Side chains at the interface of a minibinder and a hemoglobin-like flavoprotein

The target was a hemoglobin-like flavoprotein from Gammaproteobacteria, or possibly one domain of it: MSAGNTASGDSYDDLHQSYGRCLHNGGFIERFYDVFLESHPEVKNAFANTDFNRQRRLLRRTLSNSIMFAAGSEIVKREVDKMAEIHSRHGHAPVQPHLYDYWLNSLLTAIREHDPQFNPQLEGRWREAMGQIIGHFSRKY

The starting design was a minibinder of 66 residues: SLDEEVINLYEELQVMFSKVKPPAFKPETDEVVEAMFKADELGLEEDKEKAYELAKKLLEKVKAAA

The two are predicted to dock like this:
């Protein structure tokens, strides 16, 4: 019996709607990477030879999957588990867990700038939901 | 590429979720997501085409409901 990511009955519809507002006028994903790349030298170094068109597409899917994961979606759990293994210490793209703080803070900076309805309650909701996938990845490191 | 087109359709769907209630479309959204995962895992053009058609059909349905 799994005790890890127990379905809470919370659909996180507000985050799906917030994410949609962030995407509406463009520039959101680009702003995230502008902030993220300057947040820590290890991040900047990891992306030194990156195709950012592909990387931006990956982030868009990752954000959608992360909200669905927090809501207890079984469809995305299998894919999230595969990604957690990839980012583990022995995976082929390891990510030190302390870097997820920079990822989250960079995301929230971009959301604050691109969601006209952003407020402290919504920030808390984003932190709660993203904390679930970050916690999952960190435990699998 | 067809991969890019599928992702763009799914992103447009996420934009539409700012205007409609996502739970009304959960079974169809799950179907799109699973088709996208299958296309990624297998890499076959027929799986990518299936994901595209499902995403396009769902987007049209969501737009009609908005």
């Amino acid at each position: 019996m799994s005790a890890g990511n127990t379905a809470s009955g919370d659909s996180y519809d507000d985050l799906h709607q917030s994410y949609g507002r962030c995407l509406h006028n463009g520039g959101f994903i680009e702003r995230f990477y502008d902030v993220f790349l300057e947040s820590h030298p290890e991040v900047k170094n990891a992306f030194a030879n990156t195709d950012f068109n592909r990387q931006r597409r990956l982030l868009r899917r990752t954000l959608s999957n992360s909200i669905m994961f927090a809501a207890g979606s079984e469809i995305v759990k299998r894919e999230v588990d595969k990604m957690a293994e990839i980012h583990s210490r022995h995976g082929h793209a390891p990510v030190q867990p302390h870097l997820y703080d920079y990822w989250l803070n960079s995301l929230l900076t971009a959301i604050r700038e691109h969601d006209p309805q952003f407020n402290p309650q919504l920030e808390g909701r984003w932190r709660e939901a993203m904390g679930q996938i970050i916690g999952h990845f960190s435990r699998k490191y | 590429s067809l991969d890019e087109e599928v992702i763009n359709l799914y992103e447009e769907l996420q934009v539409m979720f700012s205007k409609v209630k996502p739970p009304a479309f959960k079974p169809e959204t799950d179907e799109v997501v699973e088709a996208m995962f299958k296309a990624d895992e297998l890499g076959l053009e027929e799986d990518k085409e299936k994901a595209y058609e499902l995403a396009k059909k769902l987007l049209e349905k969501v737009k009609a409901a908005a």

The site lay mostly on the target's helices. The binder's first helix ran past target Q17, Y19, G20, R21 and L23, with binder Y10 hydrogen bonded to target S64 and binder E11 paired with target R60. The second helix began beside target D13, covered the nonpolar target residues M68, I75 and V76, and formed salt bridges from binder D40 and E41 to target R61 and K82.

All structures and outcomes here were predicted by computation, and none was tested experimentally. Each step mutated the best design so far and was compared with it.

Step 1 changed V to I at position 20. Introducing this mutation into the binder decreased its predicted affinity. Binder V20, in the loop between the helices, had only grazed target Q17, yet the variant could not be placed reliably on the target. So light a contact did not explain the loss, and valine stayed.

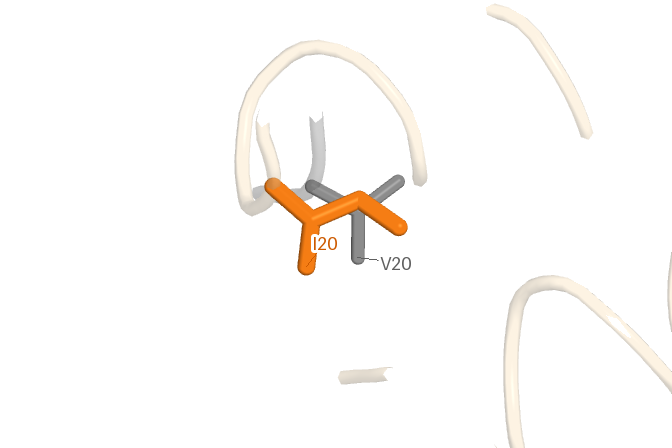
V to I at binder position 20, with the old side chain gray and the new one orange; target residues, blue in the close-ups, are too distant to be drawn here. These views use one predicted model apiece and draw its polar contacts as dashes; a bond that most other predictions lack is treated as absent in the text.

In step 2, the binder with D to I at position 40 was predicted to underperform the starting design. Binder D40, on the second helix, had formed a salt bridge with target R61, and the variant had no dependable binding mode. Isoleucine cannot pair with arginine's charge, which was the likely cost.

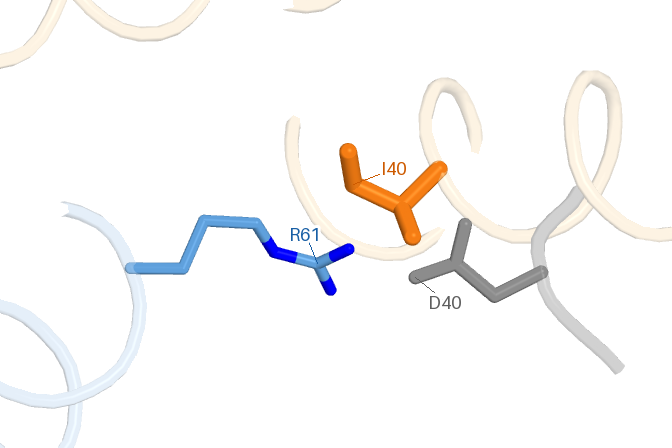
D to I at binder position 40, overlaid on the earlier pose beside target R61.

Step 3 combined S to A at position 18 with D to E at position 40. In this variant, the binder's modelled hold on the target was stronger. On the first helix, binder S18 had rested against target Q17, G20 and R21, and alanine stayed against G20 and R21. Binder E40 kept the bridge to target R61, though near the like charge of target E79, and binder F17 gained contact with target H16. Alanine favors helices and may have suited the flat surface at a glycine, while glutamate offered more reach. Neither could be credited alone, and both were carried forward.

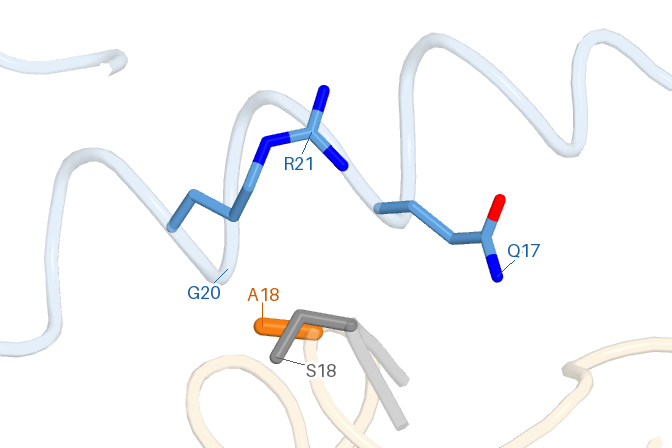
S to A at binder position 18, with target Q17, G20 and R21.

Step 4 changed M to Q at position 36. With glutamine in place, the binder was predicted to fall far short of the best design so far. Binder M36, on the second helix, had only brushed target R61, but the variant lacked a credible placement. That contact explained little, although a polar amide may have disturbed packing that methionine supported.

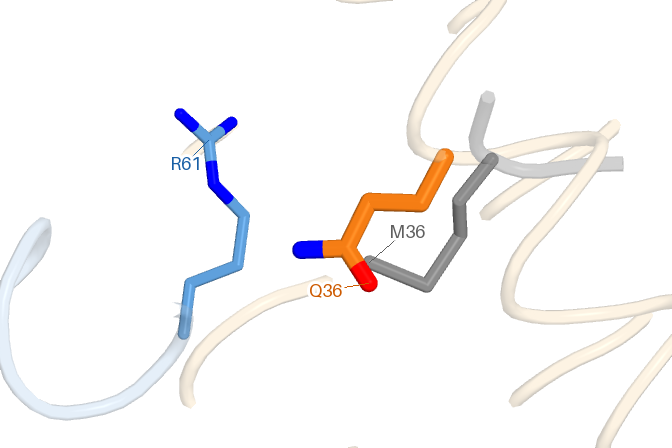
M to Q at binder position 36, with target R61.

Step 5 changed A to T at position 18, and the computed affinity sank far below that of the best design so far. Binder A18 had fitted against target G20 and R21, whereas threonine gave no reliable complex. Since serine and alanine had both been accommodated, threonine's branched side chain was probably too bulky where the helices met.

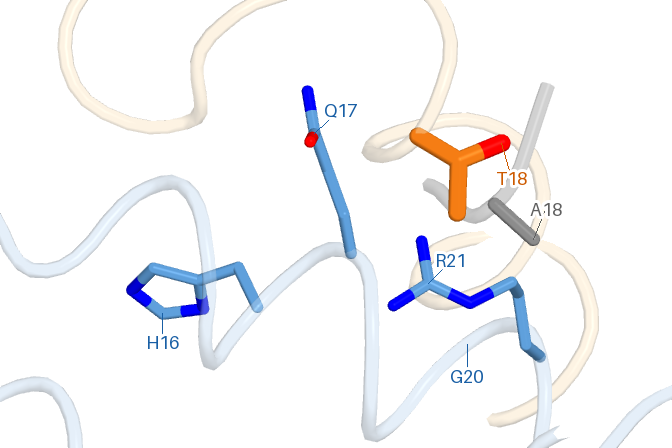
A to T at binder position 18, with target H16, Q17, G20 and R21.

In step 6, introducing Q to V at position 14 decreased the predicted affinity. Binder Q14, on the first helix, had touched target Y19 and hydrogen bonded to target S64. Valine kept the Y19 contact but lost the bond, and binder Y10 also lost its packing against S64. A short nonpolar side chain apparently could not maintain this polar region.

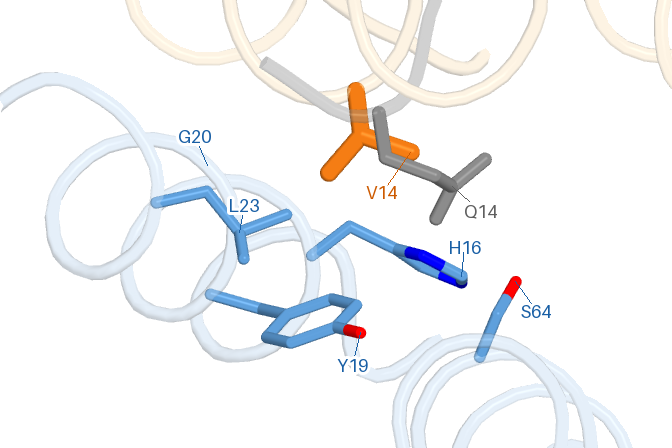
Q to V at binder position 14, with target H16, Y19, G20, L23 and S64.

In step 7, the binder with E to F at position 41 was expected to bind less well than the best design so far. In that design, binder E41 on the second helix formed a salt bridge with target R78. Phenylalanine left the binder's position uncertain, plausibly because the ring offered no negative charge to the arginine.

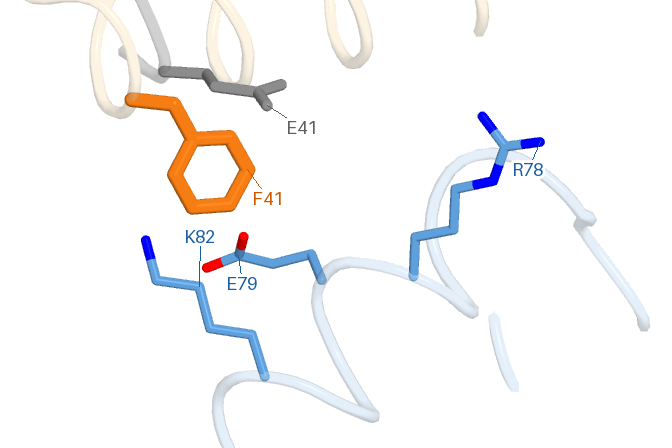
E to F at binder position 41, with target R78, E79 and K82.

Step 8 paired N to Q at position 8 with F to W at position 37. In this variant, the predicted hold on the target was far weaker. Binder N8, on the first helix, had made no lasting target contact, while F37, on the second, had lain against target I75, V76 and E79. No convincing complex emerged. The contacts cast suspicion on tryptophan, but this step could not separate the mutations.

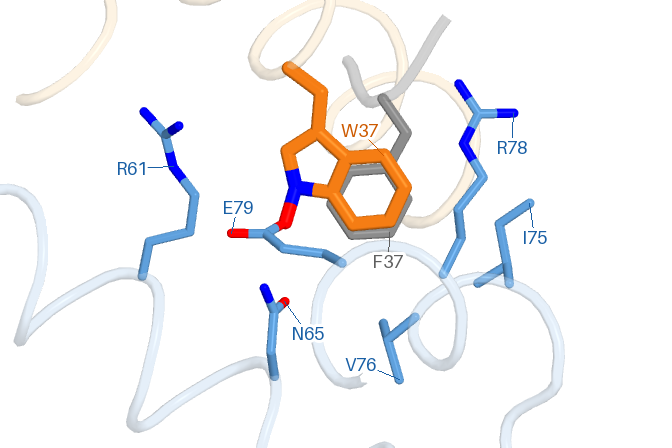
F to W at binder position 37, with target residues including N65, I75, V76 and E79.

Step 9 made F to W at position 37 alone. With it in place, the binder was predicted to perform far worse than the best design so far. The fit of binder F37 against target I75, V76 and E79 again gave way to an unresolved placement. Tryptophan was therefore sufficient for a large loss, perhaps because its double ring overfilled the space.

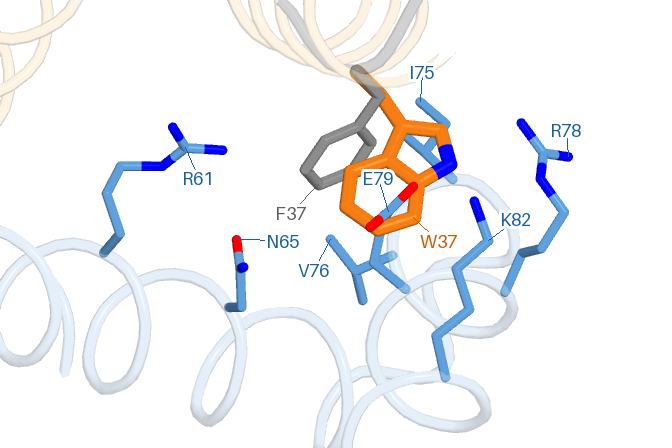
F to W at binder position 37, overlaid on the earlier pose among target residues including I75, V76 and E79.

Step 10 changed V to A at position 33, and the modelled affinity dropped far below that of the best design so far. Binder V33, on the second helix, had nestled against target M68 and I75, and the variant found no settled position. Removing valine's methyl groups probably left a gap in the hydrophobic contact.

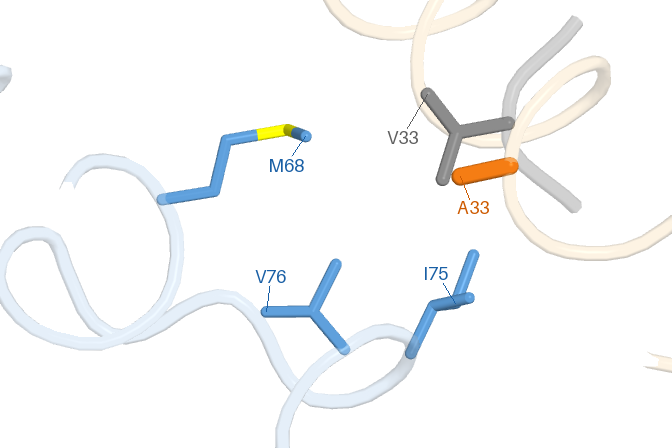
V to A at binder position 33, with target M68, I75 and V76.

In step 11, introducing E to L at position 41 greatly decreased the predicted affinity. Leucine could not replace the salt bridge from binder E41 to target R78, and the complex became uncertain. Aromatic and aliphatic replacements had now both fared poorly, suggesting that the charge mattered.

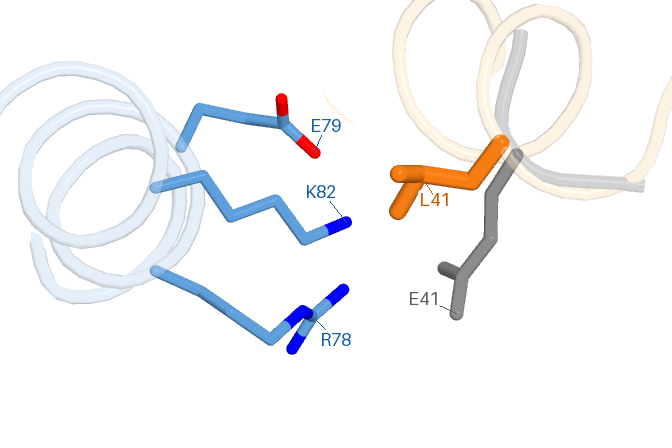
E to L at binder position 41, overlaid on the earlier pose beside target R78, E79 and K82.

In step 12, the binder with K to N at position 19 and V to Q at position 20 was predicted to trail the best design so far by a wide margin. Binder K19, ending the first helix, had lightly touched target H24, as loop residue V20 had target Q17. The variant could not be positioned reliably. These faint contacts did not explain why, and neither mutation could be singled out.

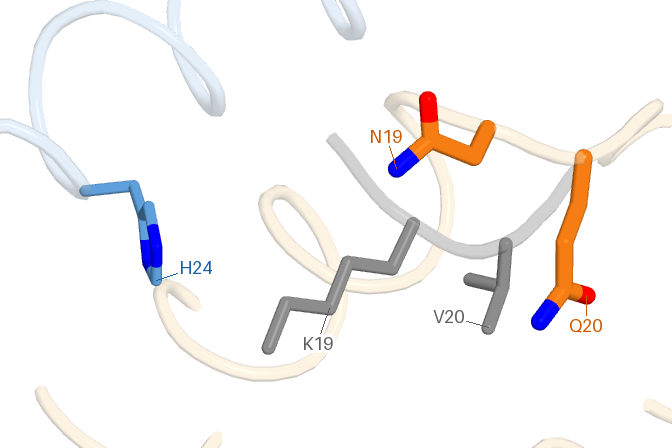
K to N at binder position 19 and V to Q at position 20, with target H24.

Step 13 changed E to D at position 11, and the binder's computed hold on the target was far stronger. On the first helix, aspartate kept the salt bridge to target R60 but leaned against target L23, where glutamate had lain along R60. Binder E4 gained packing against target R57 and salt bridges to R57 and R60, while binder F17 and F37 lost contact with target H16 and I75, respectively. The shorter acid may have let the helix settle nearer the arginines. The mutation was carried forward.

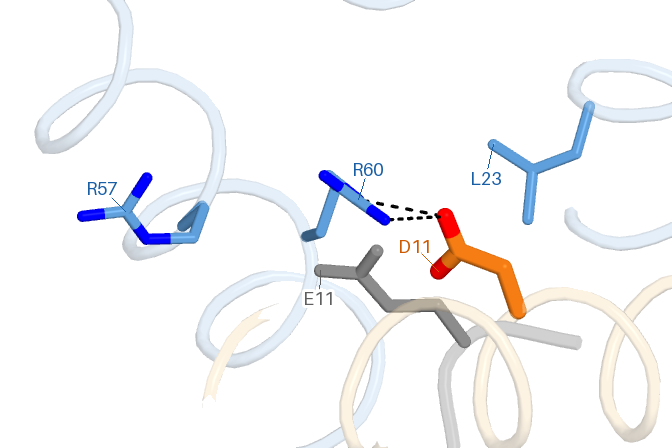
E to D at binder position 11, with target L23, R57 and R60.

Step 14 changed E to F at position 34. With phenylalanine in place, the binder was predicted to roughly match the best design so far. Binder E34, on the second helix, had rested against target I75, whereas the ring made no persistent target contact. The added nonpolar surface apparently went unused, and glutamate was retained.

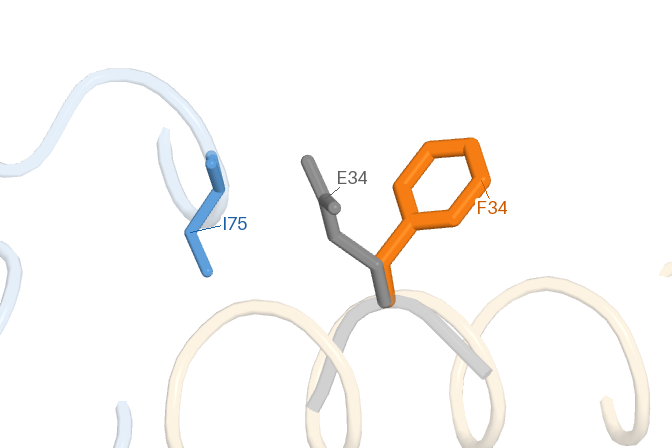
E to F at binder position 34, with target I75.

Step 15 changed E to W at position 34, and the expected affinity fell far below that of the best design so far. The variant had no trustworthy binding mode. Losing the contact between binder E34 and target I75 seemed an insufficient reason, since phenylalanine had lost it harmlessly. Tryptophan's greater bulk was a likelier cause.

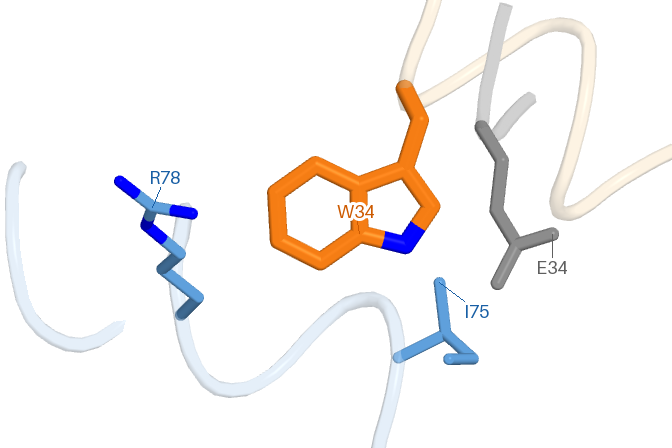
E to W at binder position 34, with target I75 and R78.

In step 16, introducing K to L at position 21 together with F to W at position 37 sharply decreased the predicted affinity. Binder K21, in the loop, had skimmed target Q17, and binder F37 had contacted target N65, V76 and E79. The variant's placement was unresolved. This agreed with the earlier tryptophan results at position 37 and left the effect of leucine unknown.

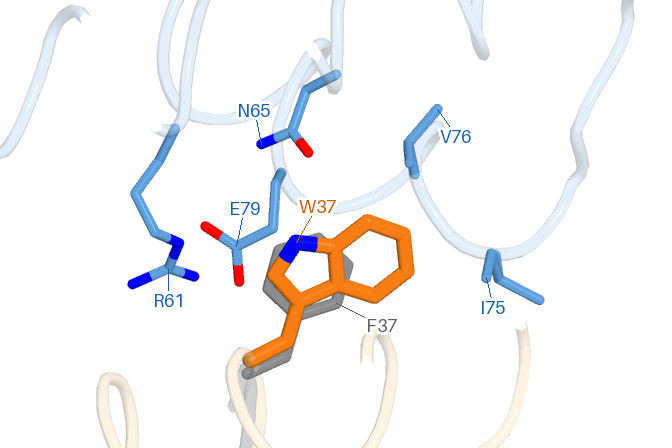
F to W at binder position 37, overlaid on the earlier pose with target R61, N65, I75, V76 and E79.

In step 17, the binder with Q to E at position 14 was predicted to underperform the best design so far. Binder Q14 had lain against target Y19 and L23. Glutamate kept the Y19 contact and hydrogen bonded to target H16 and S64, but binder Y10 lost its bond and packing with S64, and binder E4 lost its bridge to target R60. The new bonds seemed not to repay what neighboring residues gave up.

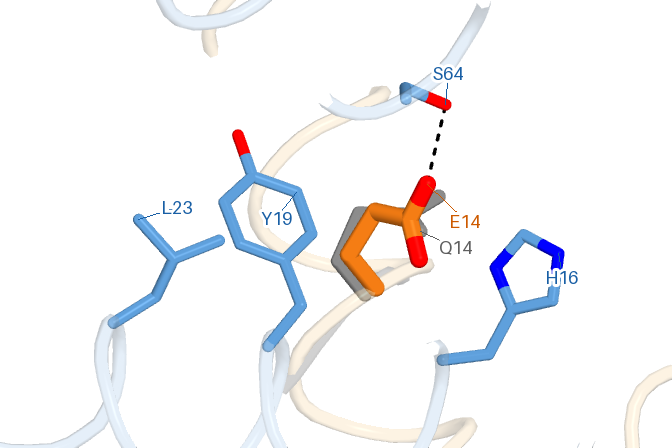
Q to E at binder position 14, with target H16, Y19, L23 and S64.

Step 18 changed P to S at position 23, and the binder's predicted hold on the target was far stronger. Binder P23, near the start of the second helix, had simply rested against target D13. Serine hydrogen bonded to D13 through both backbone and side chain, probably because it supplied the amide hydrogen and hydroxyl that proline lacks. Binder V20 gained a backbone hydrogen bond to target Q17, and binder Y10 met target R61. Binder E4 lost its packing against target R57 and its bridge to target R60, and binder I7 lost contact with R60. The mutation was carried forward.

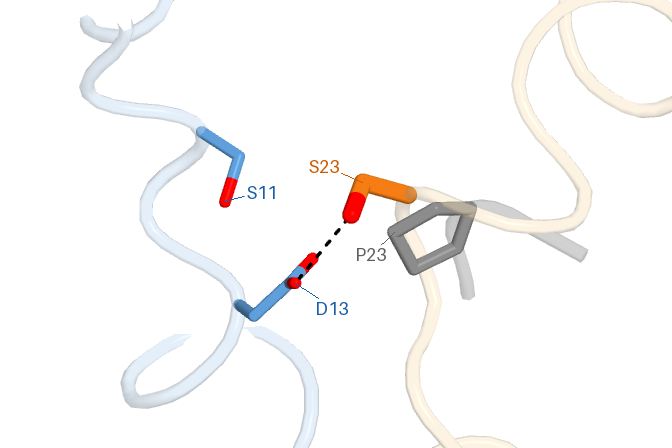
P to S at binder position 23, with target S11 and D13.

Step 19 combined V to L at position 15 with K to S at position 26. With both in place, the binder was predicted to be about level with the best design so far. On the first helix, binder V15 had touched target L23, whereas leucine touched target H24. Position 26, on the second helix, had no consistent target contact either way, and binder F17 regained target H16. The shifts may have balanced out, and neither mutation was kept.

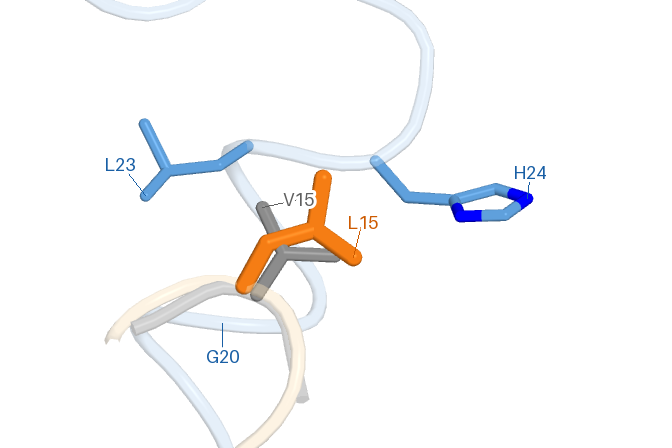
V to L at binder position 15, with target G20, L23 and H24.

The best design overall came from step 18: SLDEEVINLYDELQVMFAKVKPSAFKPETDEVVEAMFKAEELGLEEDKEKAYELAKKLLEKVKAAA

It carried E to D at position 11, S to A at position 18, P to S at position 23 and D to E at position 40. It was predicted to bind far better than the starting design, and its interface was modelled with confidence.

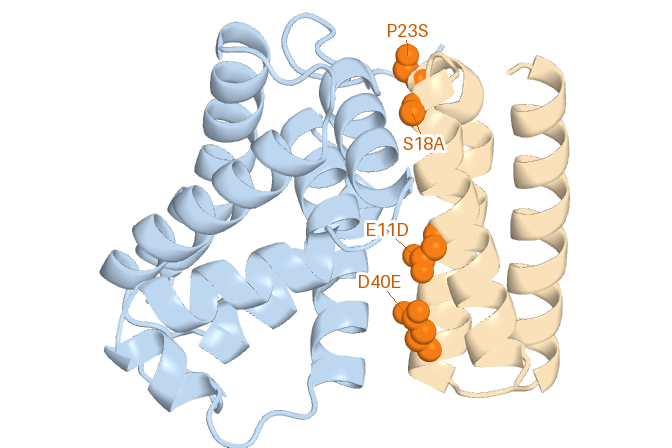
The whole final complex, with the target pale blue, the binder pale orange and the side chains that differ from the start as orange spheres.

For this target, the predictions favored a close nonpolar fit bordered by acids. Binder V33 and F37 covered the patch formed by target M68, I75 and V76, with binder M36 alongside target R61, while binder D11, E40 and E41 paired with target R60, R61 and R78. The favored design also had a small residue at position 18 opposite target G20, glutamine at 14 beside target Y19, tyrosine at 10 bonded to target S64, and a hydrogen bond donor at 23 facing target D13.

The predictions argued against nonpolar replacements for the binder's acids at 40 and 41, tryptophan at 34 or 37, threonine at 18, alanine at 33, glutamine at 36, isoleucine at 20, and valine or glutamate at 14.